# Designing a minibinder for an Anaerovibrio DZANK-type protein

The target is a DZANK-type domain-containing protein from Anaerovibrio.

Target sequence: MTFQLPANFNSIIFAQKFISSLGFVPVNFHFPGINPHSDSCISFGLKKFSGFKGMEEQILFYYDDGDMNAPNKGFLLTTKGMHLLGYPWFIPMERFMGSNLQLTRSQVGFDLTMYYAEGVTPASDTYKIYVPNDMLIPVLRKVFQQLGSDNPMEPLKQDMPEAPASAAAVSCPACNAPAREGQKFCTKCGSAIPAEETKVRLKKFCTNCGSKLLGGAKFCQNCGTKLYD

Starting binder sequence: MSKKKKNFGIIKLEVPPDDKKAKKGLKNFVRMAYDEDSLSEKQEKKLDKILDEVIDNFGEDLDIGIYIKPHPKDPNWALVDIDFDKLDLD

Computed backbone of the complex, before any changes:
Amino acid sequence: MTFQLPANFNSIIFAQKFISSLGFVPVNFHFPGINPHSDSCISFGLKKFSGFKGMEEQILFYYDDGDMNAPNKGFLLTTKGMHLLGYPWFIPMERFMGSNLQLTRSQVGFDLTMYYAEGVTPASDTYKIYVPNDMLIPVLRKVFQQLGSDNPMEPLKQDMPEAPASAAAVSCPACNAPAREGQKFCTKCGSAIPAEETKVRLKKFCTNCGSKLLGGAKFCQNCGTKLYD
Amino acid sequence: MSKKKKNFGIIKLEVPPDDKKAKKGLKNFVRMAYDEDSLSEKQEKKLDKILDEVIDNFGEDLDIGIYIKPHPKDPNWALVDIDFDKLDLD
């Protein structure tokens, strides 16, 4: 398999689509353009990777391994490959994507082993991961799957569980048939579908400070943040 | 070592999402943590009910294995702690 990205590849668009498909940001992963904290972590951690050439490669993510100040912890994945803070220092993307990954506990931390294709020298490389993270390999595999897909800047179809002609927003109360938001009558049984009340779901906690809210107050009583329009 | 299911620690989720986005993210997280095994229909229904309860009680620890609280530094994100020893889908 030859690794090749579209000429218009944009790692920020990739990250937005990838994270939107997952629905969460995994711990210790920092994807560009996702939130200000991740961008700050990337900017800080990037200083450790002297081999990174921003004019020639784009950042897919920085893995901080729990301590961004440690000079030997973490790795940076770019469109060219894996930048490491120890031997082998850099693994080209085609080799890294083509490897079988294994994470094994050791006396200190974990050993991430990349087993390369037959005939490749060396046959494998091992790199230390200090913080336990069982999501590391699953996330890497999903990143590889999307990078190797026909359109790397679109989410993988397997992460879209349904695919009906139109999105069903409600169910018919009489027969449970799916219905569109705003549909007045069920197309299967003819029963009236009550307009789904736009029940603004009452927030139990302030989105800014985390204080418990009483009722549907428009402003948080603790910090003053507007909670509803 | 054939002990209980692994702890995945804390993840970030976007807040304030509509509950559908938060629920989708938590479902995907739990599915990935079950070693790529598909959940049965019964397990999916139970997870769905647990997630509804946890989201409706955001910030309270219901001692059912999933706990969601606001991120201390980023108001658009939440921290999620999952204890798979307590999370009972069977």

All structures and binding effects here are computed, and only experiments could confirm them.

## 1. K6R/K12N/F58L/W77S

Binder Lys6 touches target Asp134, Lys12 pairs backbones with target Val25, Phe58 meets target Phe205, and Trp77 covers target Val25, Ile34 and Asn35. What happens when all four change?

The combination is predicted to be harmless but no better, so the parent sequence stays. Asn12 and Ser77 lose their contacts, while the binder shifts and sets Leu58 and Ile68 against target Phe205. Gains there may offset the losses.

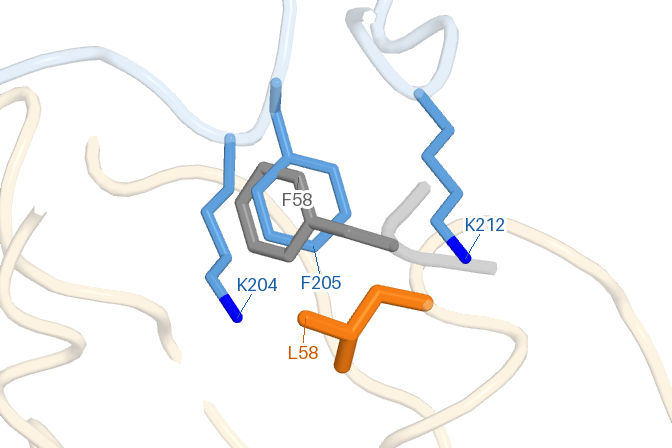
F58L, with the old side chain gray, the new one orange, and target Lys204, Phe205 and Lys212 blue. Here and below, any dashes link polar atoms that lie close in one sampled model; only those that persist from model to model count as bonds in the text.

## 2. K20Y

Lys20, in the binder's first helix, has no steady target contact. How does tyrosine fare there?

The substitution is computed to be unfavorable. The candidate cannot be placed reliably on the target, a result the old residue's contacts do not explain.

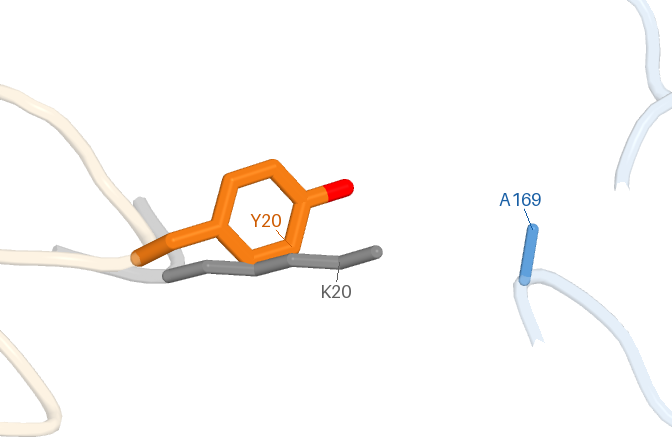
K20Y laid onto the parent's pose, near target Ala169.

## 3. M32L/F58M/P70N/W77L

Met32, in the binder's first helix, nestles among target Leu22, Phe24, Met135, Pro138, Val139 and Lys142. Binder Phe58 touches target Phe205, Pro70 target Gly210, and Trp77 the target's Val25 patch. What does replacing them do?

The modelled interface deteriorates, leaving no dependable binding arrangement. Disturbed hydrophobic packing is a plausible cause, though no single substitution can be blamed.

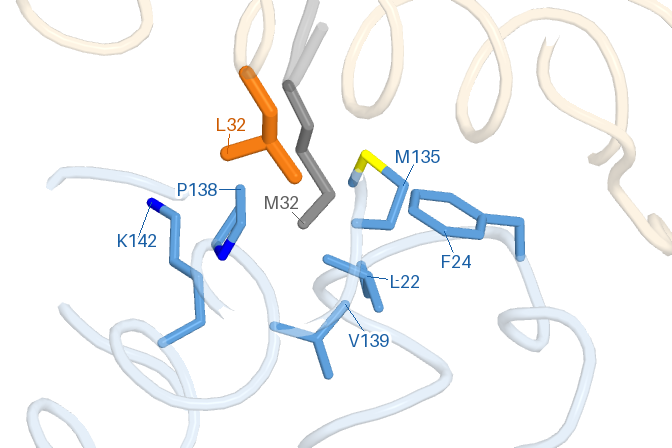
M32L among target Leu22, Phe24, Met135, Pro138, Val139 and Lys142.

## 4. I10R/P17K/D19R/I68L

Binder Asp19, in the first helix, forms a salt bridge with target Arg201. Strand residue Ile10 grazes target Val27, while binder Pro17 and Ile68 have no steady partners. What follows from this more positively charged set?

It is predicted to strengthen binding greatly, and the candidate becomes the parent sequence. None of the new residues holds a target contact, but the binder shifts so that Gly9 hydrogen-bonds through its backbone to target Asp134, and Ile11 rests against the same residue. The benefit may therefore be indirect, and belongs to the set as a whole.

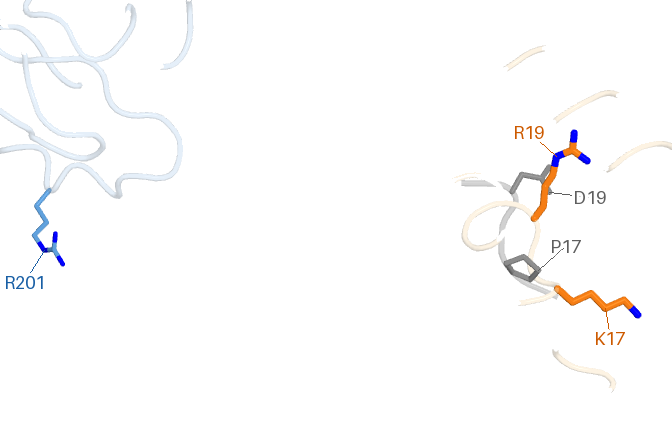
D19R and P17K, shown with target Arg201.

## 5. V15I

Val15, on the binder's first strand, lies against target Phe24. Does one extra carbon matter?

The substitution is predicted to be harmful. Ile15 still reaches target Phe24, but the binder moves, suggesting little room for a larger side chain.

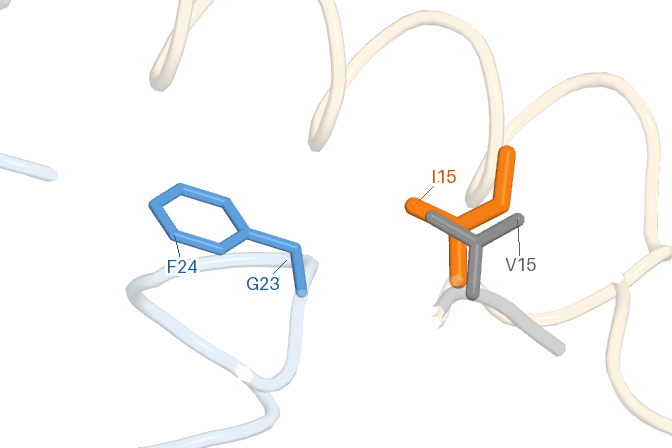
V15I beside target Gly23 and Phe24.

## 6. V15M/M32I/E36D/D37E

Binder Val15 and Met32 share target Phe24, and Met32 also meets target Met135 and Lys142. Binder loop residues Glu36 and Asp37 make no lasting contact. How do substitutions that preserve charge and hydrophobic character perform?

Together they are predicted to weaken binding. Met15 and Ile32 keep those partners, and Ile32 adds target Pro138, but binder Gly9 loses its bond to target Asp134. The altered shapes may nudge the binder out of alignment.

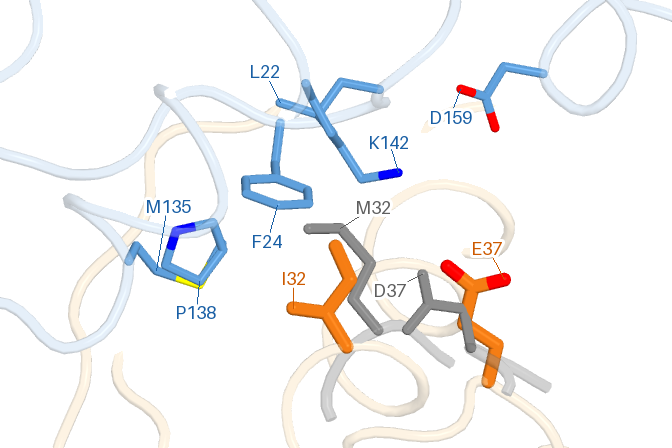
M32I and D37E, with target residues including Phe24, Met135, Pro138 and Lys142.

## 7. M32E

Binder Met32 contacts the target's nonpolar Phe24 and Met135 as well as its positive Lys142. What does a negative charge do here?

The modelled interface deteriorates sharply, and no credible bound position emerges. Burying a carboxylate among nonpolar groups probably costs more than pairing with the lysine could repay.

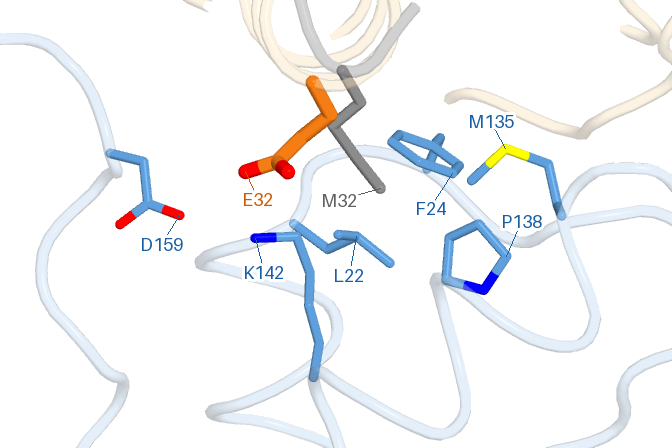
M32E laid onto the parent's pose, with target Phe24, Met135 and Lys142 among its neighbors.

## 8. E14L/K24R/N28G/F29K

Binder Glu14 pairs backbones with target Val25. In the binder's first helix, Lys24 brushes target Ser20 and Ser21, Asn28 hydrogen-bonds to the backbone of target Ser21 and Leu22, and Phe29 presses against target Phe24 and Met135. What comes of changing all four?

The result is computed to be highly unfavorable, with the binder's placement uncertain. Glycine cannot supply asparagine's side-chain bonds, and Lys29 brings charge to a hydrophobic patch; either could contribute.

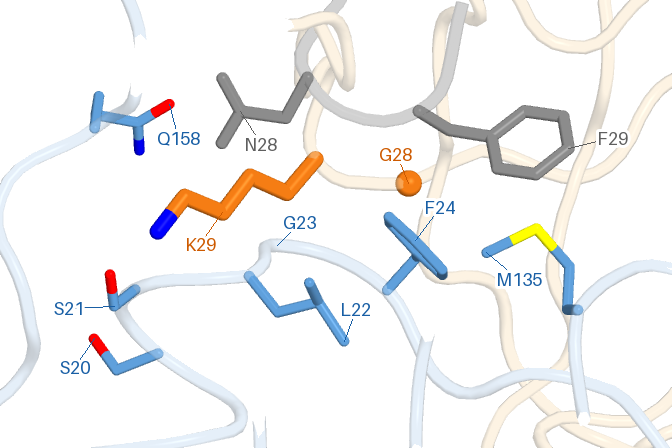
N28G and F29K laid onto the parent's pose, near target Ser21, Leu22, Phe24 and Met135.

## 9. F8L/M32Q/H71F/W77Y

In the binder's loops, Phe8 skims target Asp134, Met135 and Pro138, and His71 skims target His37. Binder Met32 sits on the target's Phe24 patch, and Trp77 on target Val25 and Ile34. How does this candidate compare?

It is predicted to weaken binding severely, and the complex cannot be modelled with confidence. Glutamine's polar amide may suit the oily patch poorly, although the other substitutions could also matter.

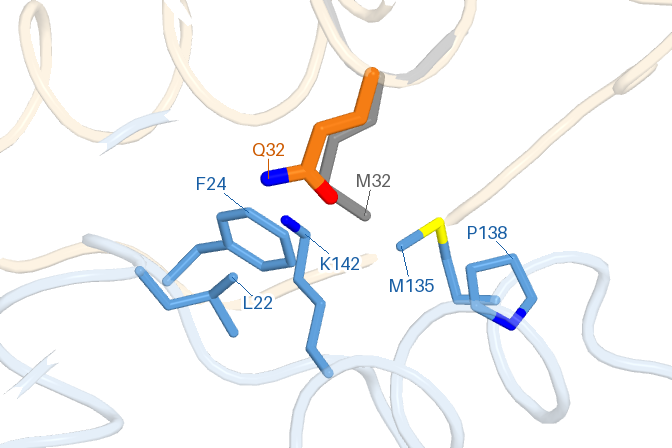
M32Q laid onto the parent's pose, amid target Leu22, Phe24, Met135, Pro138 and Lys142.

## 10. L13F/E14V/V15Y/E36H

On the binder's first strand, Leu13 and Val15 both touch target Phe24, while Glu14 bonds to the backbone of target Val25. Binder Glu36 has no steady partner. What happens with this set, which puts two rings on the strand?

The substitutions are predicted to be very harmful. Val14 keeps the backbone bond and Phe13 still meets target Phe24, but Tyr15 only grazes target Gly23 and Phe24. Crowding by the rings may explain the binder's shift.

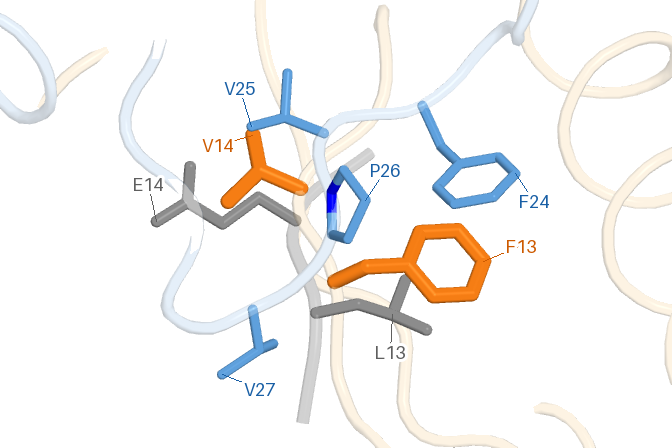
L13F and E14V alongside target Phe24, Val25, Pro26 and Val27.

## 11. R10Q

Binder Arg10, on the first strand, holds no steady target contact. Does removing its charge make a difference?

The substitution is computed to be roughly neutral, and the parent sequence is kept. Gln10 also lacks a partner, though a shift brings binder Trp77 against target Asn35. This charge seems unnecessary for the gain in candidate 4.

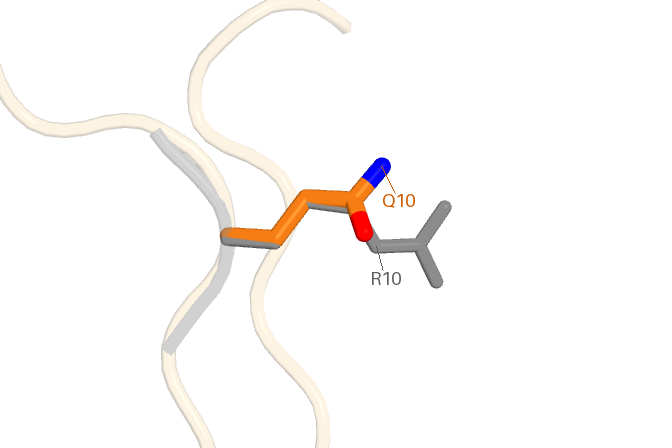
R10Q, with the old binder laid onto the new pose and no target residue close enough to draw.

## 12. F29M

Phe29, in the binder's first helix, leans on target Phe24 and Met135. What if methionine replaces the ring?

The modelled interface improves markedly, making this candidate the new parent sequence. Met29 touches the same two residues as the binder resettles. Its flexible, nonpolar chain may fit them more closely than a rigid ring can.

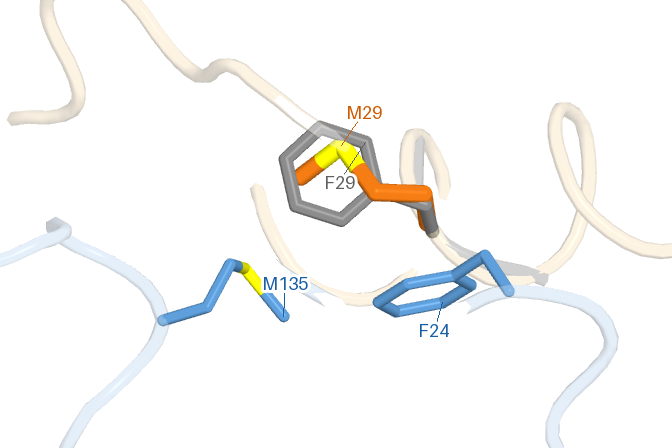
F29M against target Phe24 and Met135, with the old binder laid onto the new pose.

## 13. L13W

Binder Leu13 reaches target Phe24 from the first strand. What does tryptophan's broader surface bring?

A large weakening of binding is predicted. Trp13 retains the contact, but binder Lys12 no longer rests on target Val27, nor binder Lys73 on target His37. Its bulk probably displaces the binder, consistent with candidate 10.

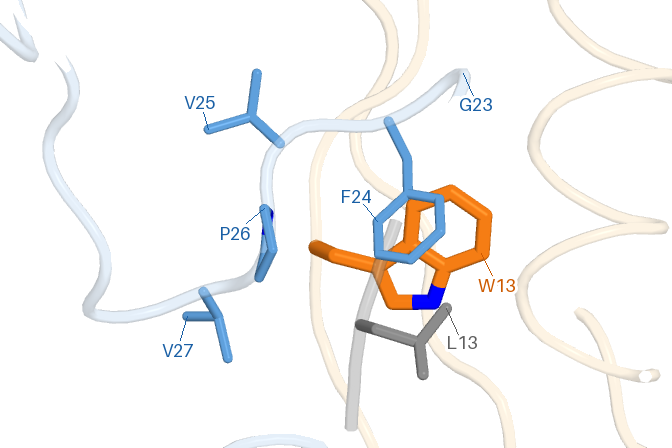
L13W next to the target stretch from Gly23 to Val27.

## 14. I11F

Ile11, on the same binder strand, sits against target Asp134 and Met135. How does phenylalanine compare?

It is computed to be strongly unfavorable. Phe11 keeps target Met135 but trades Asp134 for Asn133. Binder Lys24 gains a salt bridge to target Asp159 and Met32 reaches target Leu22, while Lys73 leaves target His37. The ring may force a poorer overall fit despite the new contacts.

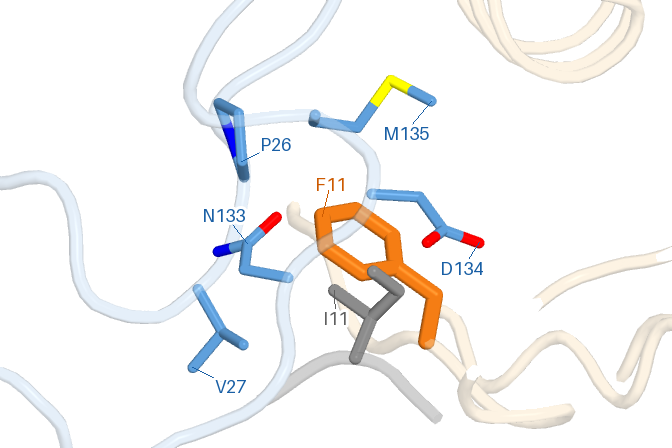
I11F with target Pro26, Val27, Asn133, Asp134 and Met135.

## 15. L13I/E14N/R31K/K45Y

Binder Leu13 touches target Phe24 and Glu14 pairs with target Val25, whereas the binder's helical Arg31 and Lys45 lack steady contacts. What do these substitutions change?

They are predicted to be harmless, without a clear gain, so the parent sequence stands. The binder shifts, Ile13 touches target Phe24 and Pro26, and Asn14 preserves the backbone bond. Isoleucine likely fits because it matches leucine's size, and backbone pairing needs no particular side chain.

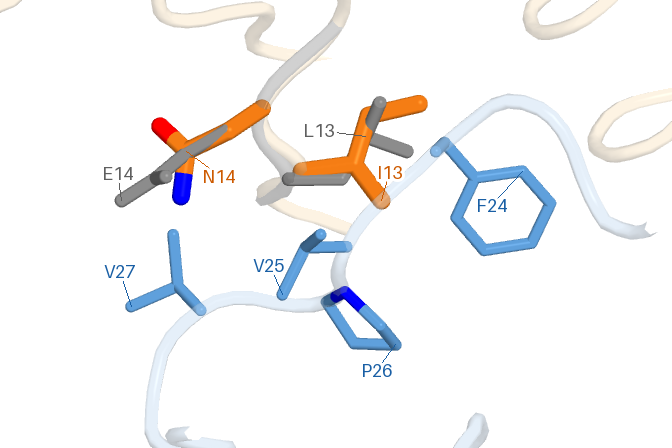
L13I and E14N by target Phe24 through Val27, with the old binder laid onto the new pose.

## What the target wants from a binder

The best design is candidate 12, which carries I10R/P17K/D19R/F29M/I68L. Its interface is confidently modelled, and it is predicted to bind far better than the starting design.

Final binder sequence: MSKKKKNFGRIKLEVPKDRKKAKKGLKNMVRMAYDEDSLSEKQEKKLDKILDEVIDNFGEDLDIGIYLKPHPKDPNWALVDIDFDKLDLD

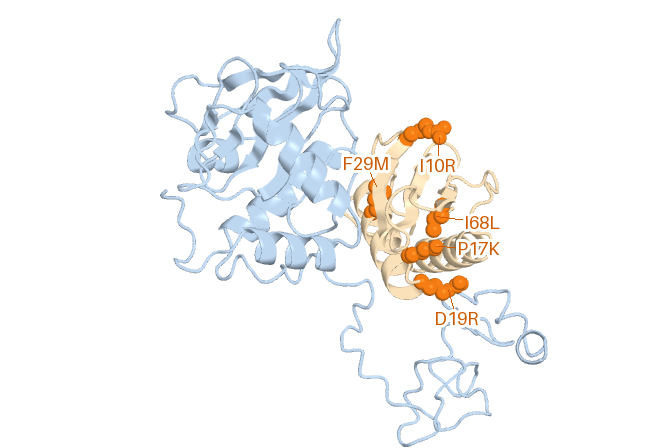
The final complex, with the target pale blue, the binder pale orange, and side chains that differ from the start as orange spheres.

The predictions favor nonpolar, non-aromatic side chains around target Phe24 and Met135. The binder's first strand supplies Ile11, Leu13 and Val15, with isoleucine apparently tolerated at 13. Its first helix supplies flexible methionines at 29 and 32.

Hydrogen bonds frame this core in the model. Binder Lys12 and Glu14 pair backbones with target Val27 and Val25, Gly9 bonds to target Asp134, and the polar side chains of binder Lys24 and Asn28 reach the target backbone from Ser20 to Leu22. At the edges, binder Phe8 covers target Asp134 and Met135, Lys73 meets target His37, and Trp77 covers target Val25 and Ile34.

The predictions argue against aromatic rings at binder positions 11 and 13, extra bulk at 15, and a negative charge at 32. They favor a snug hydrophobic fit that leaves the backbone hydrogen bonds aligned.